The target was an anti-anti-sigma factor from Jatrophihabitans endophyticus.

Target sequence: MPPYPSLDPPRRFVLDPEIAEGDVDGDGVRVARVGGELDYVVTPRLRGDLLDRVDGAATLVLDLSEVTLLSAAAMEMLLAVDVLGTARGCEVRIVAGTRAVRRPLTLTGLDERLRLFDSLDAARRG

Starting binder sequence: SEDELIDKMGEKLFEYLPDDGVEEDYAKEIVSFVKREIRKSVKSGKSPREALKEALEEAIKKVEDSGNDVSEEVRNDIDAAIFKFFLQLNQ

Modelled complex:
């Protein structure tokens, strides 16, 4: 589907708490899957949703495997979530296995400041 | 200094953009424009977020006005480069 001129935003993000494996295997590990284009329109709500998932978790794994665009607003959000997670005793791990996600993080140097993993399995192992 | 940091960031942006298929001539033009916009924003006291959005929109317009196409990947590369400048200025 072309991104224009549908006139509706084609962008989505998906948080699926029922697939959050922290609720099943180990106390404190939670997985949140996010997809679509993460631009300035969606990141304020996404930030709040992710901070809710930081509470009560020792580890939050953010799976960005289905993200197709990671904007500066989204990167600012990831950094904010990481900083606040640390303050609340939650380690944030980020699955950044695609070029769409890895490249902007590399360009900004955030790949050295955030805990990035190539796959969900790698992120779970830590 | 801010000028040295801005120049250093411009060198890194130029190094990266041609690798993604951005034509060298307009990569130079993009880098020059981004540096000027960041210097302008620093003088004006705009918030980093506001300055980032404005600089990106103006850079895209400038490239398109010169007859070049700007892919979504190049747009996001410019966005990331401008964001990096503001991260470094706020350290």
């Amino acid at each position: 589907m072309p991104p224009y001129p549908s006139l509706d935003p084609p962008r989505r993000f998906v948080l699926d708490p029922e697939i959050a494996e922290g609720d099943v295997d180990g106390d404190g590990v939670r997985v949140a899957r996010v997809g679509g284009e993460l631009d300035y329109v969606v990141t304020p709500r996404l930030r709040g949703d992710l901070l809710d998932r930081v509470d009560g978790a020792a580890t939050l794994v953010l799976d960005l495997s289905e993200v197709t665009l990671l904007s500066a607003a989204a990167m600012e959000m990831l950094l904010a979530v990481d900083v606040l997670g640390t303050a609340r005793g939650c380690e944030v791990r980020i699955v950044a296995g695609t070029r769409a996600v890895r490249r902007p993080l590399t360009l900004t140097g955030l790949d050295e400041r955030l805990r990035l993993f190539d796959s969900l399995d790698a992120a779970r192992r830590g | 200094s801010e000028d040295e940091l801005i120049d250093k960031m411009g060198e890194k942006l130029f190094e990266y953009l041609p690798d993604d298929g951005v034509e060298e001539d307009y990569a130079k033009e993009i880098v020059s424009f981004v540096k000027r916009e960041i210097r302008k924003s620093v003088k004006s006291g705009k918030s980093p977020r506001e300055a980032l959005k404005e600089a990106l929109e103006e850079a895209i317009k400038k490239v398109e006005d010169s007859g070049n196409d700007v892919s979504e990947e190049v747009r996001n590369d410019i966005d990331a480069a401008i964001f990096k400048f503001f991260l470094q200025l706020n350290q």

The target's site combined nonpolar side chains, including Met75, Pro104, Leu107 and Leu110, with charged ones such as Glu76 and Arg103. The 91-residue minibinder, which served as the first template, met it mainly through its fourth helix, helped by the first and third. All structures and binding effects described here were computed, and only experiments could confirm them.

## Mutant 1

With E73Y and L87V, predicted affinity fell sharply, and no reliable binding mode emerged. In the template, binder Glu73 had formed a salt bridge with target Arg99, and binder Leu87 had packed against target Leu110. Tyrosine removed the charge and valine shortened the nonpolar reach; either could have mattered.

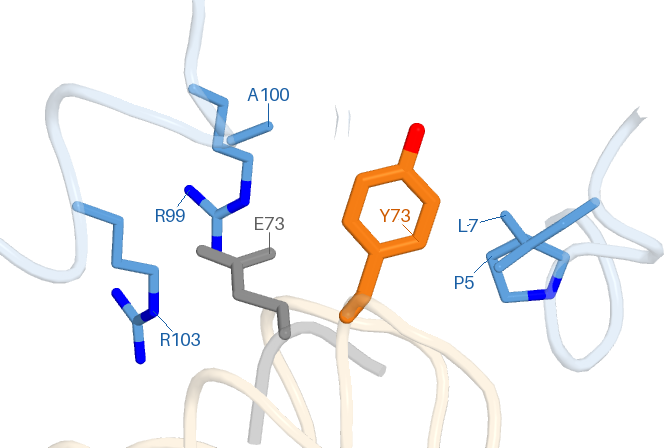
E73Y near target Arg99 and Arg103, with the old side chain gray, the new one orange and target residues blue. In every panel, a dashed line is a polar contact in that particular model; the text counts only contacts that most of the models share.

## Mutant 2

The predicted effect of A81V and K84R was positive. Binder Ala81 had made no lasting contact, whereas the larger valine reached target Leu107. Arg84 kept the lysine's packing against target Thr108 and added a hydrogen bond to the Leu107 backbone. These gains apparently outweighed the loss of binder Glu73's salt bridge and binder Asn76's hydrogen bond to the target Leu70 backbone. This mutant became the template.

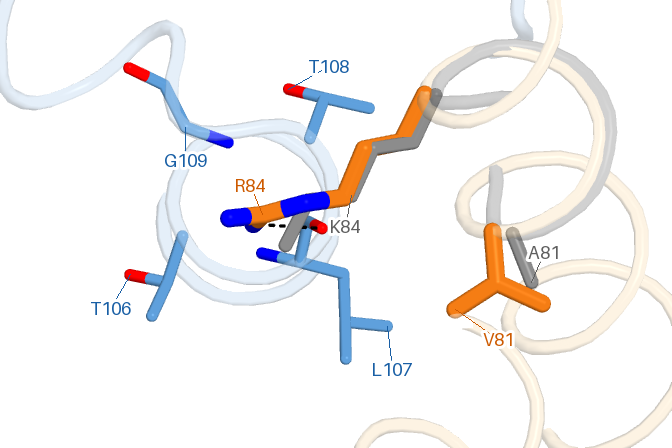
K84R and A81V beside target Leu107 and Thr108.

## Mutant 3

D77E and D79E lowered predicted affinity steeply, leaving the complex poorly defined. Binder Asp77 had paired with target Arg103 and packed against Leu107, while binder Asp79 had hydrogen-bonded to the target Ala72 backbone. Both changes kept the charge but added a methylene group, so geometry was the likelier difficulty.

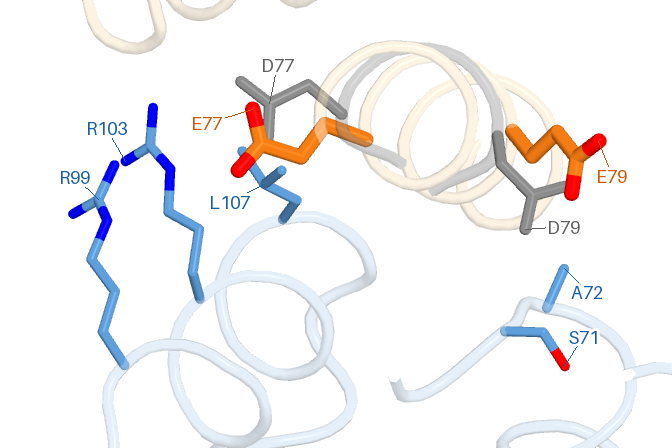
D77E and D79E with target Ala72, Arg103 and Leu107.

## Mutant 4

D19Q with A80K had a strongly negative predicted effect, and the binder could not be placed with confidence. Binder Asp19 had formed a salt bridge with target Arg103, which neutral glutamine could not reproduce. Binder Ala80 had nestled against target Pro104 and Leu107, a nonpolar spot probably ill suited to a long, charged lysine.

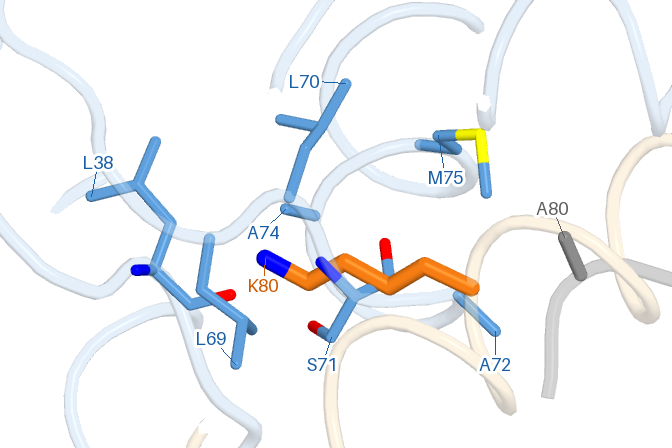
A80K, laid onto the template's pose, near target Leu70, Ala72 and Met75.

## Mutant 5

For D20N and D77E, predicted affinity dropped far below the template's, with no dependable pose. Binder Asp20 had bridged to target Arg99 and Arg103. Neutralizing it while lengthening Asp77 may have disturbed the acidic cluster around Arg103 from both sides.

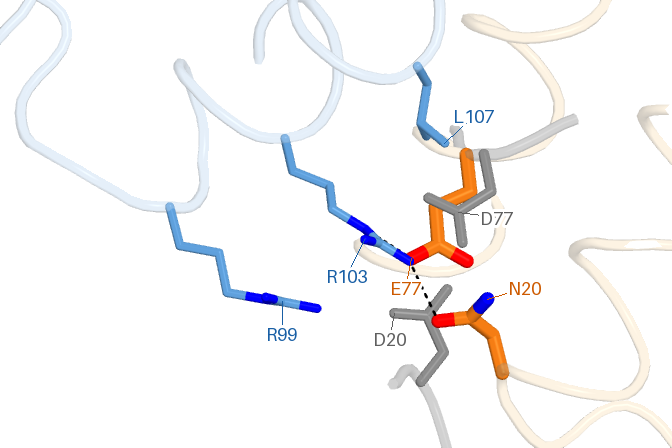
D77E and D20N with target Arg99, Arg103 and Leu107.

## Mutant 6

Combining D19E and D77E gave a large negative predicted effect and an uncertain placement. Both binder aspartates had paired with target Arg103. Since both sites remained acidic, charge alone was evidently not enough in this template.

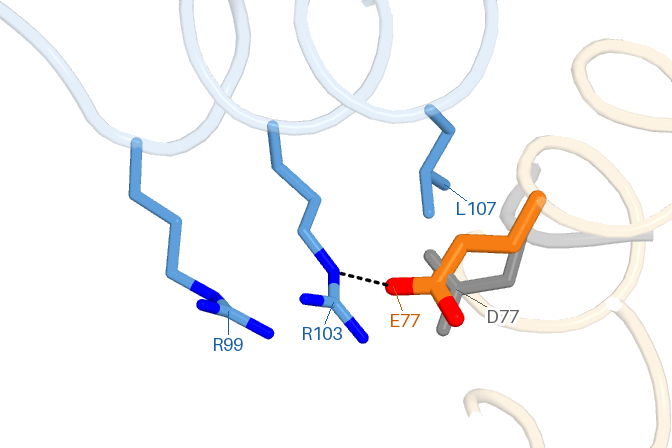
D77E beside target Arg99, Arg103 and Leu107.

## Mutant 7

E57R, E72K and D77E together sent predicted affinity sharply down, and no convincing complex formed. Binder Glu57 had made no regular target contact. Binder Glu72 had packed on target Leu69 but lay near the like-charged target Glu37, so lysine was chemically reasonable there. Without a reliable pose, its effect could not be separated from the others.

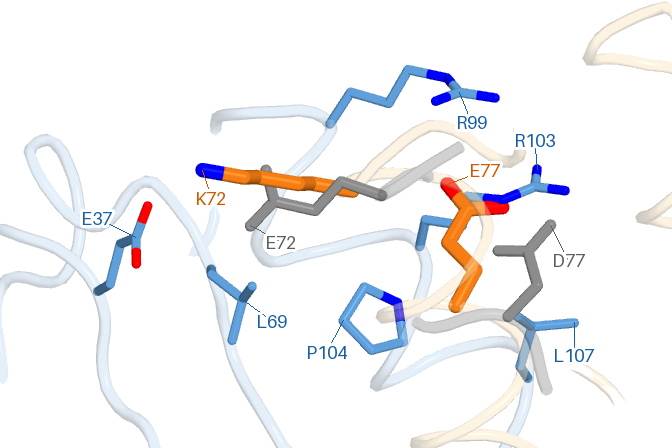
D77E and E72K, laid onto the template's pose, with target Glu37, Leu69 and Arg103.

## Mutant 8

The predicted effect of N76S and D77E was heavily negative, again without a settled pose. Binder Asn76 had only grazed the target around Leu69 and Leu70, so serine had little obvious contact to lose. Suspicion fell on the recurring D77E, at least in this template, although it had not been tested alone.

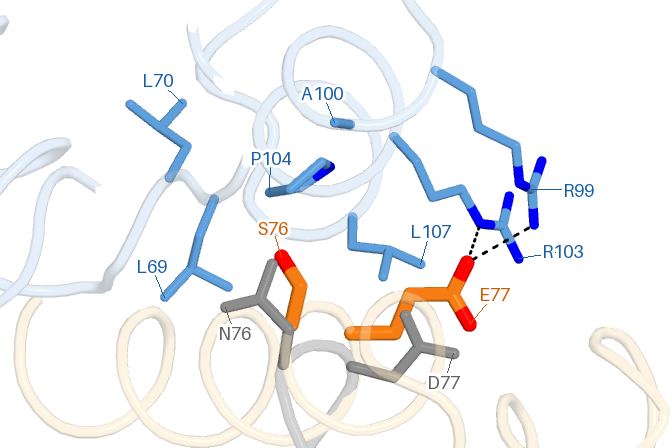
D77E and N76S with target Leu69, Leu70, Arg103 and Leu107.

## Mutant 9

Predicted affinity fell a long way with A80Q and F83L, and the binding mode became unclear. Binder Phe83 had spread its ring across target Ala72, Met75, Glu76 and Thr108. Leucine offered less surface, while glutamine brought polar bulk to the place where Ala80 had fitted against target Pro104 and Leu107. Both plausibly spoiled the packing.

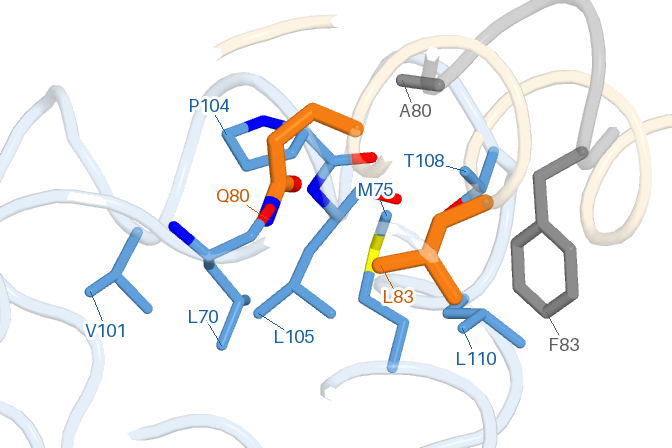
F83L and A80Q, laid onto the template's pose, near target Met75, Pro104 and Thr108.

## Mutant 10

Y16R, L17N and R84D had a markedly negative predicted effect. Binder Tyr16 had packed on target Leu107; arginine instead touched Thr106 and brought positive charge close to target Arg103. Binder Asn17, like the leucine before it, merely brushed Arg103. Asp84 still met target Thr108 but lost the hydrogen bond to the Leu107 backbone. The binder shifted, and despite some regained contacts, its salt bridges from Asp19 and Asp20 to Arg103, and from Arg49 to target Glu76, broke.

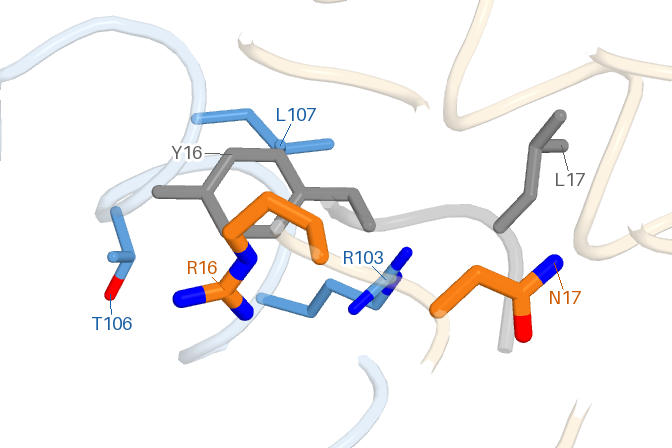
Y16R and L17N near target Arg103, Thr106 and Leu107, with the old binder laid onto the new pose.

## Mutant 11

Y16M and R84N reduced predicted affinity. Binder Met16 still packed on target Leu107, though without Tyr16's main-chain hydrogen bond to Arg103. Asn84 stayed against target Thr108 but seemed too short to reach the Leu107 backbone. Binder Phe83 also lost touch with target Met75, and renewed contacts from binder Glu73 and Asn76 did not compensate.

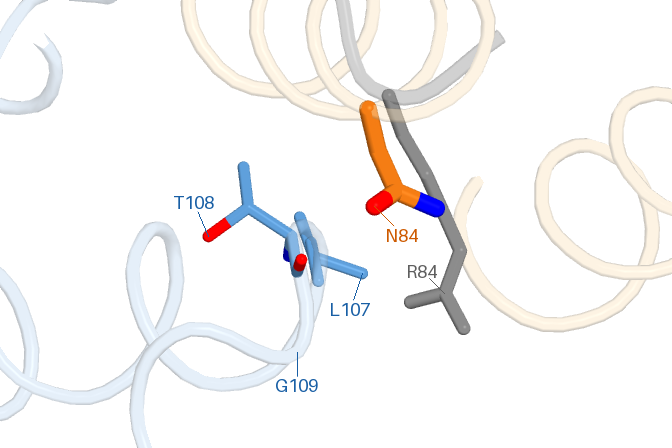
R84N near target Leu107 and Thr108, with the old binder laid onto the new pose.

## Mutant 12

With D77M and R84L, the predicted effect was negative. Binder Met77 packed against target Arg103 and Pro104 but could form no salt bridge. Leu84 retained contact with target Thr108 yet had no side-chain donor for the Leu107 backbone. Nonpolar contact appeared to be a poor substitute for these polar interactions.

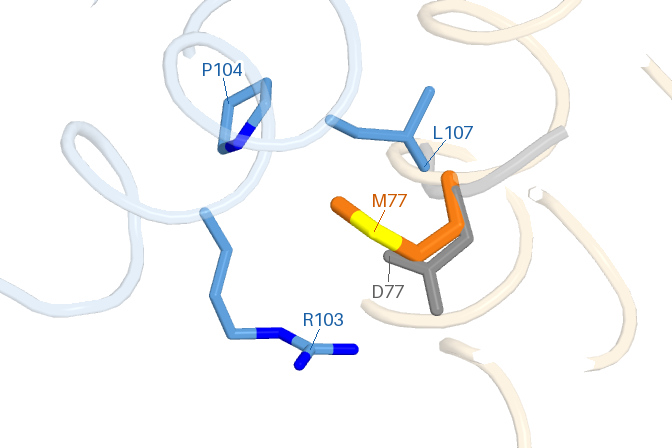
D77M against target Arg103, Pro104 and Leu107.

## Mutant 13

K12L, Y16V and E72K raised predicted affinity. At binder position 72, lysine turned a repulsion from target Glu37 into a salt bridge, and binder Asn76 recovered its hydrogen bond to the target Leu70 backbone. Binder Leu12 and Val16 only skimmed target Leu107, where their predecessors had packed, and binder Asp20 let go of target Arg99. The charge reversal was the most plausible source of the gain, though it was not isolated. All three changes passed into the template.

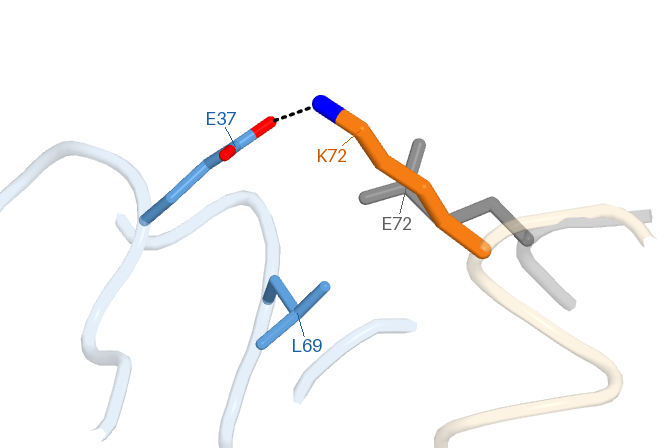
E72K beside target Glu37 and Leu69.

## Mutant 14

Under D77S and A80G, predicted affinity plunged and no trustworthy pose remained. Serine gave up binder Asp77's charge pairing with target Arg103. Glycine removed the methyl group that had rested on target Pro104 and Leu107, and may also have loosened the binder's helix.

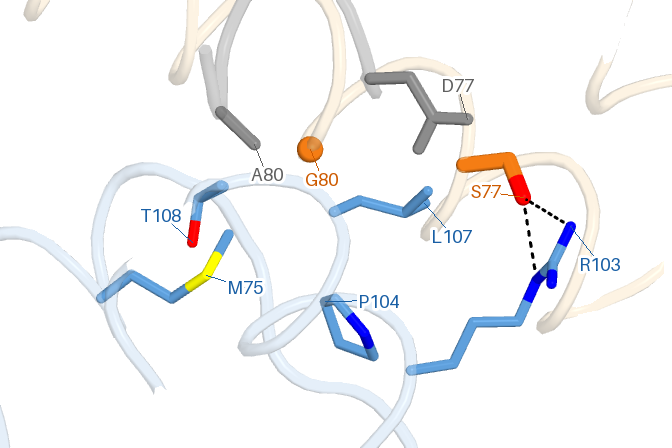
A80G and D77S with target Arg103, Pro104 and Leu107.

## Mutant 15

A80V, F83Y and L87Q together had a negative predicted effect. Binder Tyr83 preserved the phenylalanine's contacts, and Val80 added one with target Met75, but polar Gln87 abandoned target Leu110. The binder also shifted, and its Asp77 came away from target Leu107. Lost packing at position 87 or crowding at 80 could have been responsible.

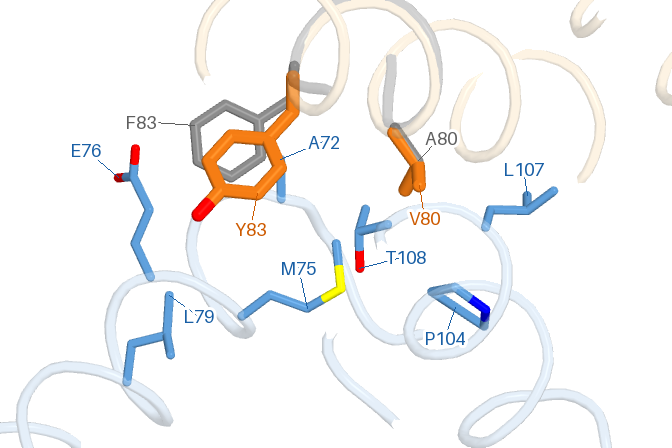
F83Y and A80V near target Met75, Pro104 and Leu107, with the old binder laid onto the new pose.

## Mutant 16

Predicted affinity rose with E11D and D79E. Binder position 11 made no sustained target contact in either form, and Glu79 kept the aspartate's packing and backbone hydrogen bond with target Ala72. The contacts therefore did not explain the gain, but D79E, seen earlier in mutant 3, was clearly tolerable here. Both changes were carried forward in the template.

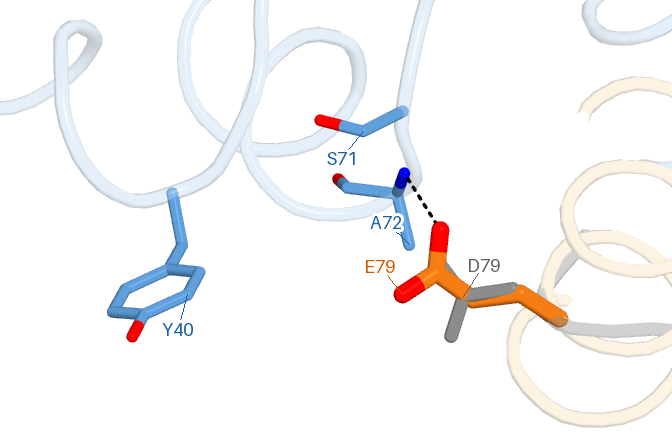
D79E near target Tyr40, Ser71 and Ala72.

## Mutant 17

The predicted effect of D77E and F83Y was roughly neutral. Binder Glu77 bridged to target Arg99 as well as Arg103, and Tyr83 added contact with target Thr108. Binder Asp19 and Asp20, however, lost their pairing with Arg103, perhaps cancelling the gains. Glutamate could thus be accommodated at 77 in this setting, unlike the earlier ones. The template was kept.

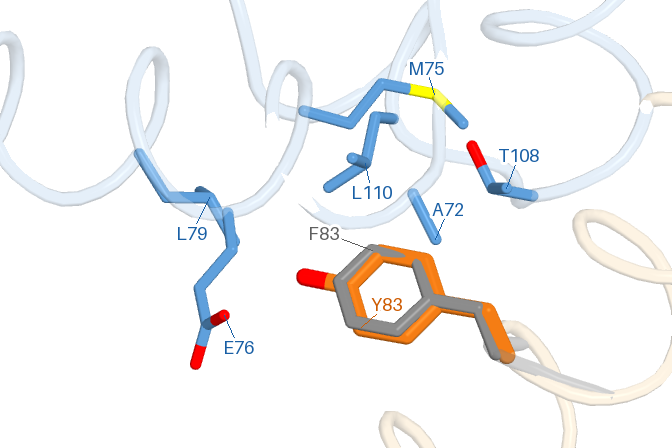
F83Y against target Ala72, Met75, Glu76 and Thr108.

## Mutant 18

R49K and F83N caused a large fall in predicted affinity. Binder Lys49 did not maintain the arginine's salt bridge with target Glu76, and small, polar Asn83 scarcely reached target Ala72, leaving the ring's former patch uncovered. The binder slid, gaining salt bridges to target Arg99 but losing its hold on Ala72 through Glu79 and on Leu110 through Leu87.

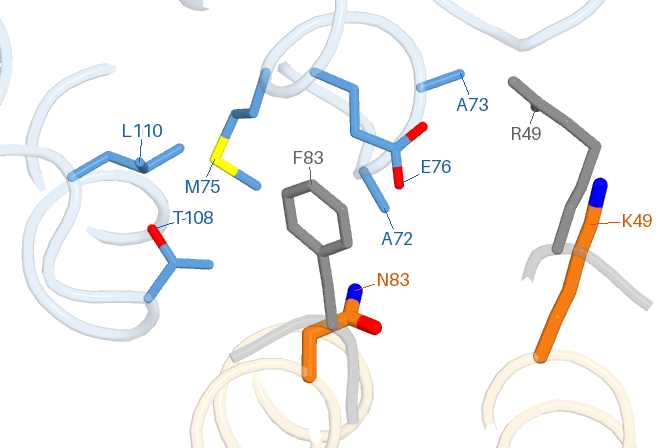
F83N and R49K with target Ala72, Met75 and Glu76.

## What the predictions favored

Mutant 16 was the best design overall, carrying E11D, K12L, Y16V, E72K, D79E, A81V and K84R. Its modelled interface was confident, and its predicted affinity was far above that of the starting binder.

Final binder sequence: SEDELIDKMGDLLFEVLPDDGVEEDYAKEIVSFVKREIRKSVKSGKSPREALKEALEEAIKKVEDSGNDVSKEVRNDIEAVIFRFFLQLNQ

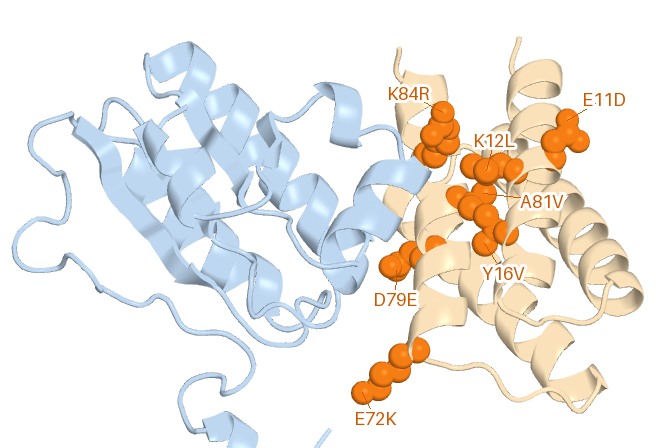
The final complex, with the target pale blue, the binder pale orange and side chains that differ from the start as orange spheres.

Because changes always came in groups, the preferences at single positions remained inferences. The predictions favored a nonpolar center on the binder's fourth helix: a small alanine at 80 against target Pro104 and Leu107, an aromatic ring at 83 over target Ala72, Met75 and Glu76, and leucine at 87 against target Leu110.

Around this center they favored matched charges. Binder Asp19, Asp20 and Asp77 faced target Arg103, binder Arg49 paired with target Glu76, and binder Lys72 paired with target Glu37, despite lying near target Arg12. Binder Asn76, Glu79 and Arg84 supplied hydrogen bonds to the target backbone at Leu70, Ala72 and Leu107, respectively.

The predictions argued against glycine or bulkier residues at binder position 80, removal of the ring at 83, shorter or polar side chains at 87, and replacements at 84 unable to bond to the target backbone. They also disfavored stripping acidic groups from around target Arg103 or adding positive charge beside it. Even lengthening Asp77 to glutamate was at best neutral, and in the other combinations it accompanied a steep predicted loss.